# Substitutions in a nanobody against a Streptomyces anti-anti-sigma factor

The target, an anti-anti-sigma factor from Streptomyces: MGVEAEVTVTTVDEVRIVQAVGEFDPDGDESLAEGLVPRAGGGPRGTVLDVAKVTFADSSFLHTLLAAKAEHERAGVPLVLAQVPPVVQRLLALTDVTGAFDLTSDVPAAVALVRARHDEAGRR

The starting nanobody: QLQLVESGGGLVQAGGSMRLSCAASGTVDLPNVGWHRQAPGKQRELVAKIVLGFPFYDDSVKGRFTISRDNTKNTVYLQMNSLKVEDTAVYYCAAKLTVLTDKIYWGQGTQVTVSS

Structure prediction before any mutation:
């Protein structure tokens, strides 16, 4: 019995943590996209997407990641991917877009990187 | 069968502009399409690509080059501005028919020469 896709959103140290779990299909990708909408006003300092527990993902999942990246850039909101598993790494590697993302090996490092990027943007 | 035909290369002075075109046959939807270049004595390197509608650029060309596509003509473009002598290379169009395949279709290449 496979794990149906689940997306949860929490906040730690004013950083939004979006956790993706399970096997992602088009409905799950839509939920992920909704969870990744950048917060322009009154929102946290940035977004961490934790993908450690993603067990299936395809080109629709990749499209969701690329769209989220583009929207975060337009909004000036940092986005960091944490704990990229082999199934997601394969998508990034096959399309040669791994370098477009900030990646960390764990969530605390991702939170720290989001805060660092936010502070740099504020110093302007 | 996918065929890619590049055009638009030639000689241009440093600081100039040039637009390359890549006409694709047999399909209108290329989820991964872009440009690579190979300078004499160097390995072929990525210049720019469109993946699932999103553009990506090598750092050496950001702000100077723009990749775009015209789906009504099945054509991908590379607009090259502020050209430098180090941009001199053979430019190749490359595409995949599906986003996750290892198979890459290459064009024949078009020479771009930037003179000082």
């Amino acid at each position: 019995m496979g794990v149906e896709a689940e997306v949860t959103v929490t906040t730690v140290d004013e950083v939004r943590i979006v956790q993706a779990v399970g096997e992602f299909d088009p409905d799950g990708d839509e939920s992920l996209a909704e969870g990744l909408v950048p917060r322009a006003g009154g929102g946290p300092r940035g977004t961490v997407l934790d993908v450690a527990k993603v067990t299936f993902a395809d080109s629709s999942f990749l499209h969701t990641l690329l769209a989220a990246k583009a929207e975060h850039e337009r909004a000036g909101v940092p986005l960091v991917l944490a704990q990229v598993p082999p199934v997601v790494q394969r998508l990034l590697a096959l399309t040669d877009v791994t370098g477009a993302f900030d990646l960390t090996s764990d969530v605390p490092a991702a939170v720290a990187l989001v805060r660092a990027r936010h502070d740099e943007a504020g110093r302007r | 069968q996918l065929q890619l035909v590049e055009s638009g290369g030639g000689l241009v002075q440093a600081g100039g502009s040039m637009r390359l075109s890549c006409a694709a046959s047999g399909t209108v939807d290329l989820p991964n399409v872009g440009w690579h270049r190979q300078a004499p004595g160097k390995q072929r390197e990525l210049v720019a690509k469109i993946v699932l509608g999103f553009p990506f650029y090598d750092d050496s060309v950001k702000g100077r080059f723009t990749i775009s596509r015209d789906n009504t003509k099945n054509t991908v473009y590379l607009q090259m501005n502020s050209l430098k002598v180090e941009d001199t290379a053979v430019y190749y169009c490359a595409a995949k028919l599906t986003v996750l395949t290892d198979k890459i279709y290459w064009g024949q290449g078009t020479q771009v020469t930037v003179s000082s």

Every structure and outcome here is a prediction, and none rests on measured binding. Residues are numbered sequentially along each chain, not by an antibody scheme.

The site is mostly helical and spans two stretches of the target, D58 to A70 and R90 to A100. In the starting binder's CDR2 loop, V51, L52, F54 and F56 cluster around target L66, while V99 and L100 of CDR3 meet target S59 and L91. Binder K49 and K96 hydrogen-bond to the target's backbone. Each mutant is built on the running best, initially this starting design.

## N32L

Does N32L hurt predicted binding?

No, it helps, and it is carried forward. The CDR1 asparagine only grazes target T95, whereas leucine packs against it, and binder V99 now reaches T95 too. A nonpolar side chain probably fits better against the threonine's methyl group.

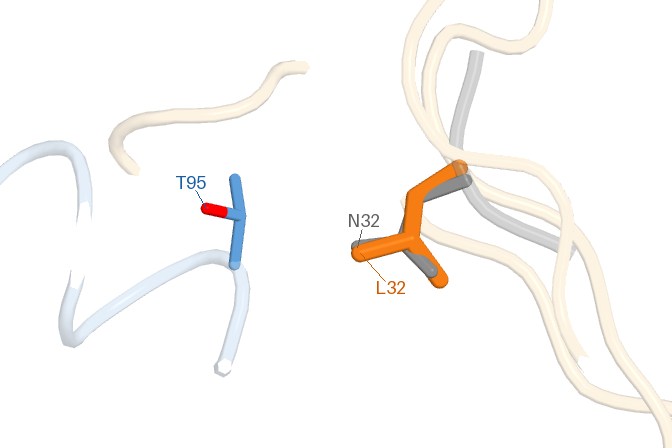
N32L beside target T95, with the old side chain in gray, the new in orange and the target in blue. These views use one predicted model apiece and draw its polar contacts as dashes; the text follows the consensus of the predictions, so the two can differ.

## L52V and F54P

Would L52V with F54P tighten or loosen the modelled grip?

Loosen it greatly. In the running best, L52 lies against target S59, L62, H63 and L66, and F54 against H63, L66, A67 and A70. The mutant cannot be placed reliably, perhaps because two smaller side chains leave this helix face uncovered.

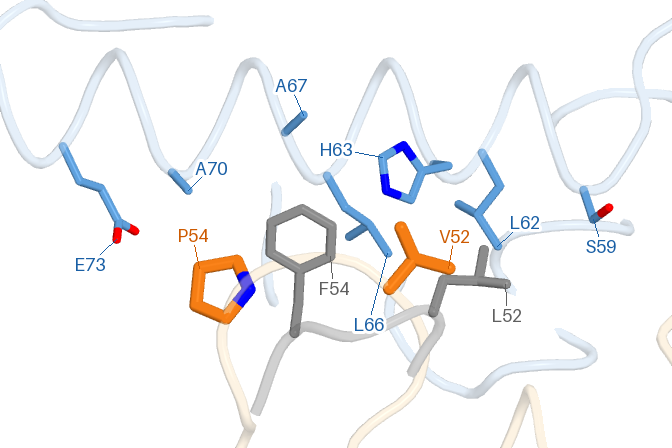
L52V and F54P overlaid on the earlier pose, near target L62, H63, L66 and A70.

## F54M

Is F54M a stronger or weaker predicted binder than the running best?

Much weaker. No dependable binding mode emerges. Methionine is hydrophobic but flexible, so the surface formed by target H63, L66, A67 and A70 seems to prefer a flat, rigid ring.

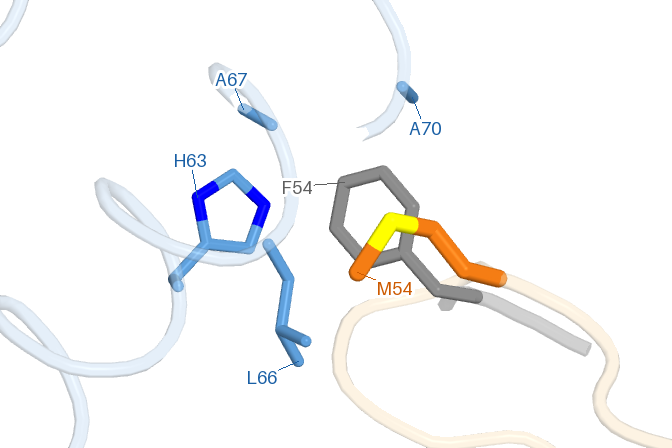
F54M overlaid on the earlier pose, with target H63, L66, A67 and A70.

## L52D and V99T

Do L52D and V99T hurt computed binding?

Yes, badly. D52 only skims target S59, H63 and L66, and binder V51 loses target V97. T99 keeps target T95 and trades S59 for L62. A charge beside the target's leucines is a plausible cost, though neither substitution is tested alone.

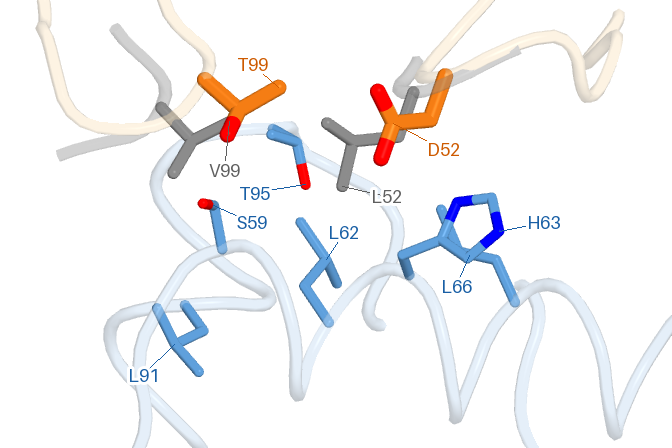
L52D and V99T among target S59, L62, H63, L66 and T95.

## V99I and L100G

Would V99I with L100G tighten or loosen the predicted grip?

Loosen it sharply. I99 retains valine's contacts with target S59 and T95. L100, however, rests on target L91 and L94, while glycine merely brushes R90 and L94. Losing the leucine side chain is the likelier cause.

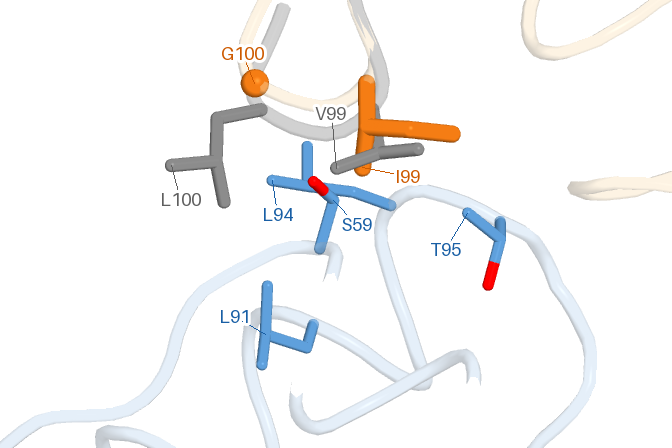
V99I and L100G with target S59, L91, L94 and T95.

## V99E

Is V99E expected to bind more strongly or more weakly?

Far more weakly. Valine sits against target S59 and T95, but the mutant's position is uncertain. Burying a carboxylate there may cost too much lost hydration.

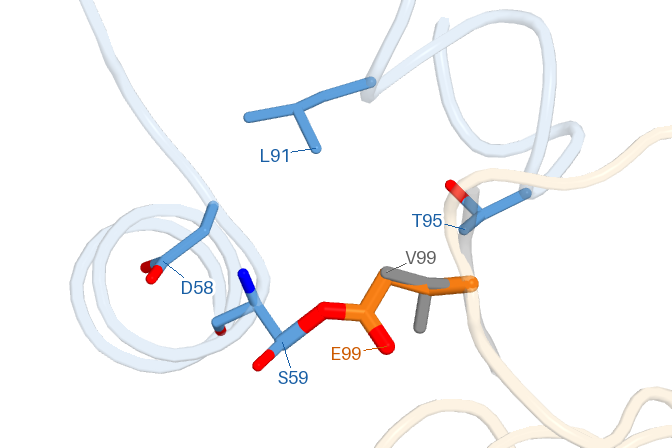
V99E with target D58, S59, L91 and T95.

## K49D and F56S

Do K49D and F56S hurt modelled binding?

Yes, severely. In the running best, K49 forms a salt bridge with target D96 and hydrogen-bonds to the backbone of T95 and D96, while F56 covers target V97 and A100. The mutant has no trustworthy pose, plausibly because it gives up both charge pairing and nonpolar packing.

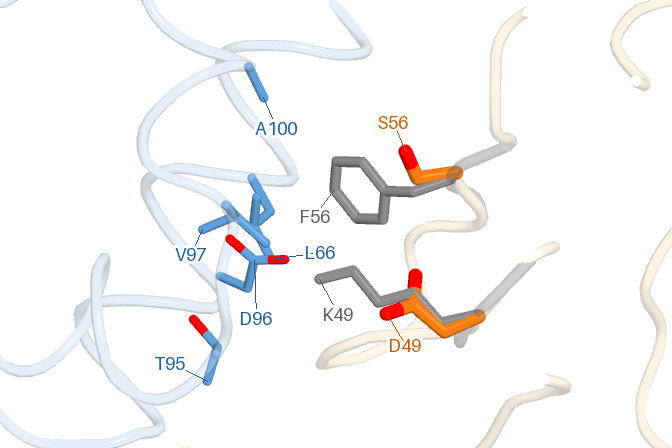
K49D and F56S overlaid on the earlier pose, near target T95, D96, V97 and A100.

## V99F and L100V

Would V99F with L100V tighten or loosen the computed grip?

Loosen it considerably. The mutant's placement is unreliable. Phenylalanine may crowd valine's space by target S59 and T95, and the shorter V100 may fall short of target L91 and L94.

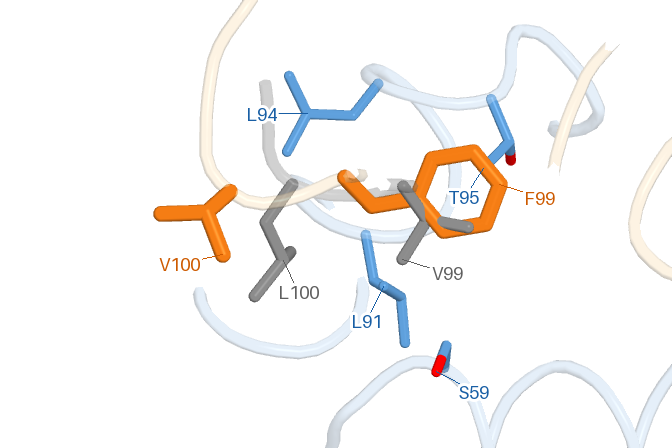
V99F and L100V with target S59, L91, L94 and T95.

## F56R and D102E

Do F56R and D102E make a stronger or weaker predicted binder?

A much weaker one. Before the change, F56 meets target V97 and A100, and D102 in CDR3 scarcely reaches target L94. Afterward, no convincing complex forms. Charged arginine likely suits the nonpolar patch poorly, though E102 may contribute.

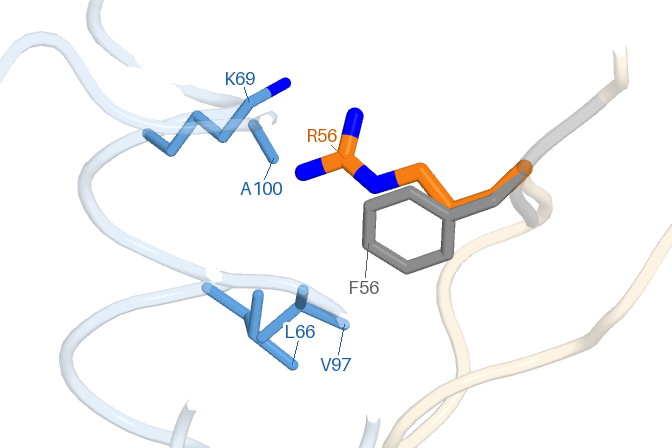
F56R overlaid on the earlier pose, with target L66, K69, V97 and A100.

## F56D

Does F56D hurt predicted binding?

Yes, greatly. The ring's packing against target V97 and A100 gives way to glancing contact with D96 and A100. Aspartate offers little nonpolar surface and may also be repelled by target D96.

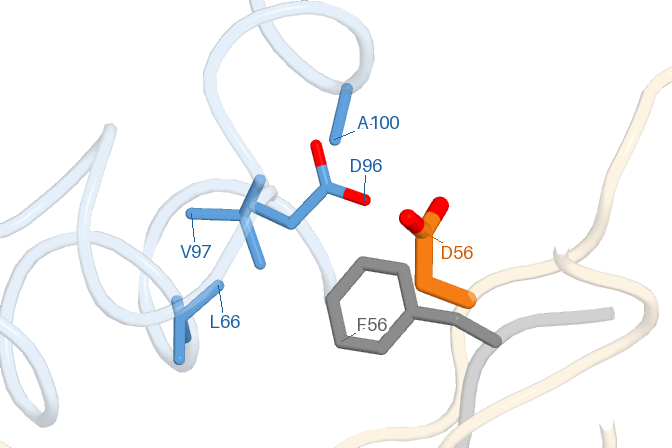
F56D with target L66, D96, V97 and A100.

## K96M and T101I

Would K96M with T101I tighten or loosen the modelled grip?

Tighten it, and both CDR3 substitutions join the running best. Lysine's hydrogen bond to the backbone of target L94 is replaced by methionine packing against that residue. T101 grazes target L94, and I101 touches R90 and L94 just as lightly.

Nearby, the backbone of binder L100 gains a hydrogen bond to target R90, and binder D102 settles against L94. The loop seems to fit more closely around this leucine, but the credit belongs to the pair.

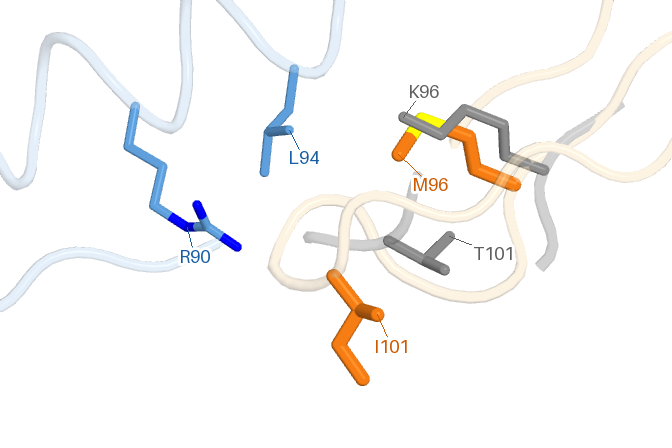
K96M and T101I with target R90 and L94.

## F54D

Is F54D a stronger or weaker computed binder than the running best?

Far weaker. The mutant finds no reliable position. A short, charged side chain presumably cannot replace the ring across target H63, L66, A67 and A70.

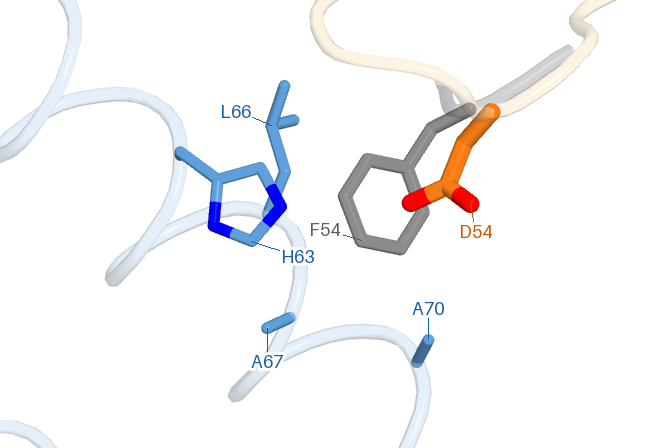
F54D overlaid on the earlier pose, with target H63, L66, A67 and A70.

## V99P

Does V99P hurt predicted binding?

Yes, badly. Proline keeps target T95 but loses S59. Binder L100 gains packing against target L94 yet loses its hydrogen bond to R90, and binder D102 no longer packs against L94. Proline's constrained backbone may reshape the loop.

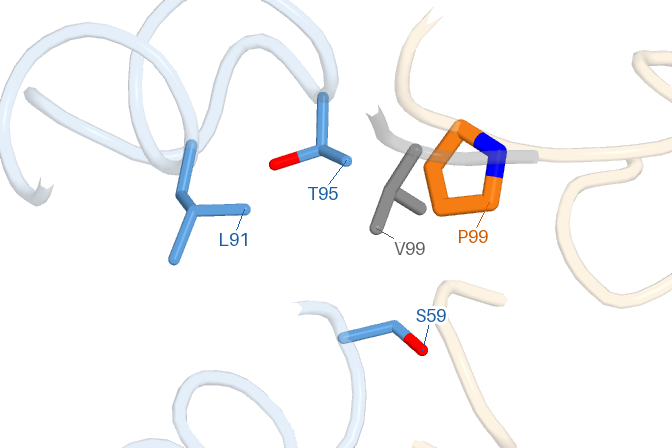
V99P with target S59, L91 and T95.

## F56Y

Would F56Y tighten or loosen the expected grip?

Loosen it sharply. F56 rests against target V97, and adding just a hydroxyl leaves the pose in doubt. That polar group may lack room or a partner, but the contacts do not explain so large an effect.

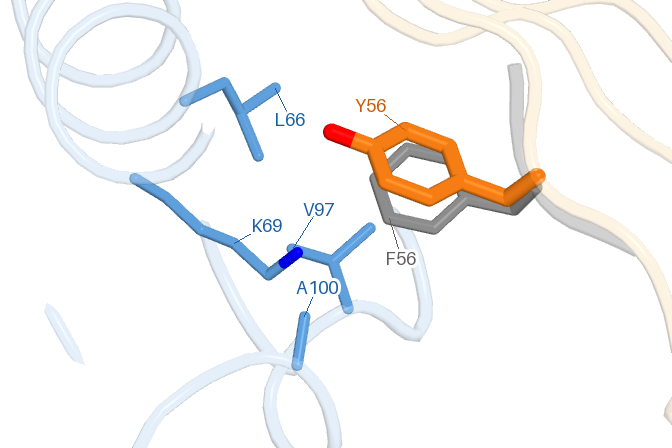
F56Y overlaid on the earlier pose, with target L66, K69, V97 and A100.

## K49D

Does K49D alone make a stronger or weaker modelled binder?

A much weaker one. Even with binder F56 intact, no credible pose remains. Aspartate cannot donate lysine's hydrogen bonds to the backbone of target T95 and D96, and probably turns the D96 salt bridge into repulsion.

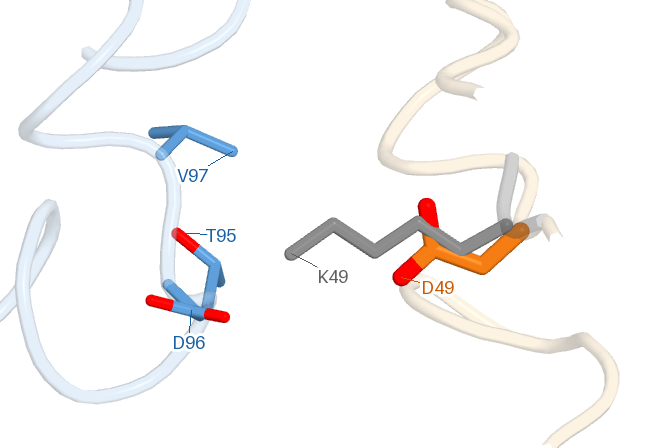
K49D overlaid on the earlier pose, with target T95, D96 and V97.

## T98D and V99I

Do T98D and V99I hurt computed binding?

No, they help, and both are kept. Position 98 makes no lasting target contact as either residue. I99 meets target S59 and T95 as valine does, and binder L100 gains packing against target L91.

Isoleucine may fill the space better, or D98 may influence the loop indirectly. Since I99 is acceptable here, suspicion for the earlier loss with V99I and L100G falls further on the glycine.

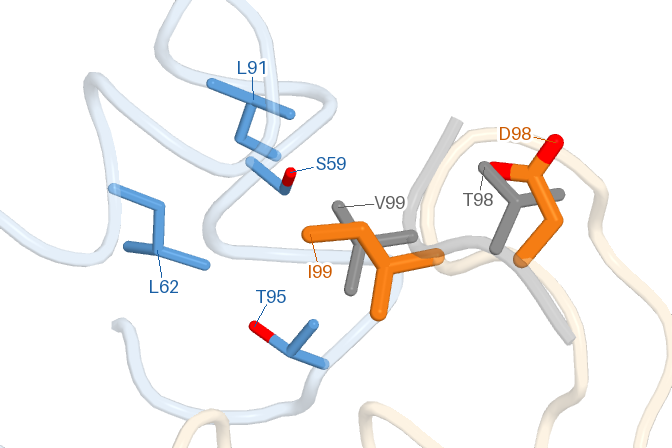
T98D and V99I with target S59, L62, L91 and T95.

## F56W and I101D

Would F56W with I101D tighten or loosen the predicted grip?

Loosen it greatly. Tryptophan keeps target V97 and adds A100, while D101 gives up isoleucine's faint contact with target L94. These small changes do not explain the loss, and either substitution could be responsible.

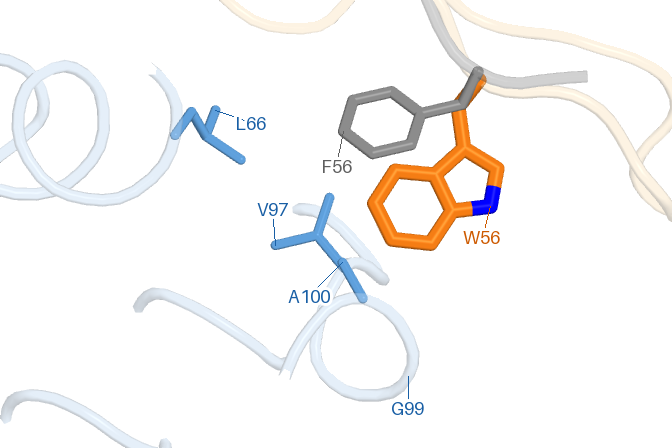
F56W with target L66, V97, G99 and A100.

## The final design

The overall best sequence: QLQLVESGGGLVQAGGSMRLSCAASGTVDLPLVGWHRQAPGKQRELVAKIVLGFPFYDDSVKGRFTISRDNTKNTVYLQMNSLKVEDTAVYYCAAMLDILIDKIYWGQGTQVTVSS

It carries N32L, K96M, T98D, V99I and T101I. It is predicted to bind far better than the starting nanobody, and its interface is modelled with confidence.

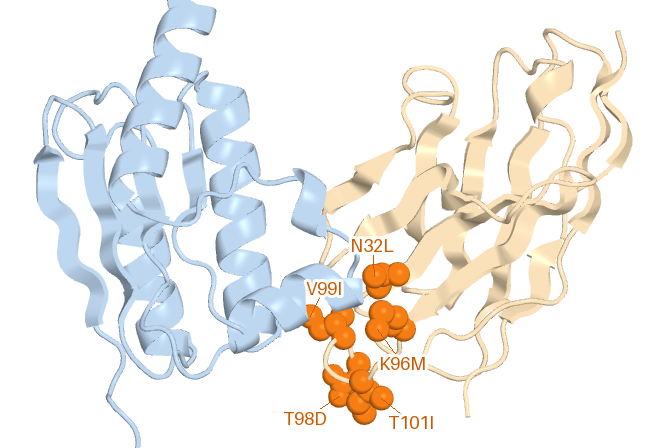
The final complex, with the target pale blue, the binder pale orange and the side chains that differ from the start as orange spheres.

## What does this target want from a binder?

The predictions favor keeping CDR2 intact: positive K49 opposite target D96, aliphatic V51 and L52 against the target's nonpolar surface, F54 along the helix from target H63 to A70, and F56 against target V97. Even the mild substitutions F54M and F56Y fare poorly.

In CDR1 and CDR3, they favor medium-sized nonpolar side chains: L32 at target T95, a beta-branched valine or isoleucine at binder position 99 by target S59 and T95, and L100 on target L91 with its backbone bonded to R90. Binder M96 and I101 are favored as a pair, as are D98 and I99.

The predictions argue against acidic residues at binder positions 49, 54, 56 and 99, and against proline at 99. On the less direct evidence of double mutants, they also discourage shrinking L52 or L100, placing a charge at 52, or putting a bulky ring at 99.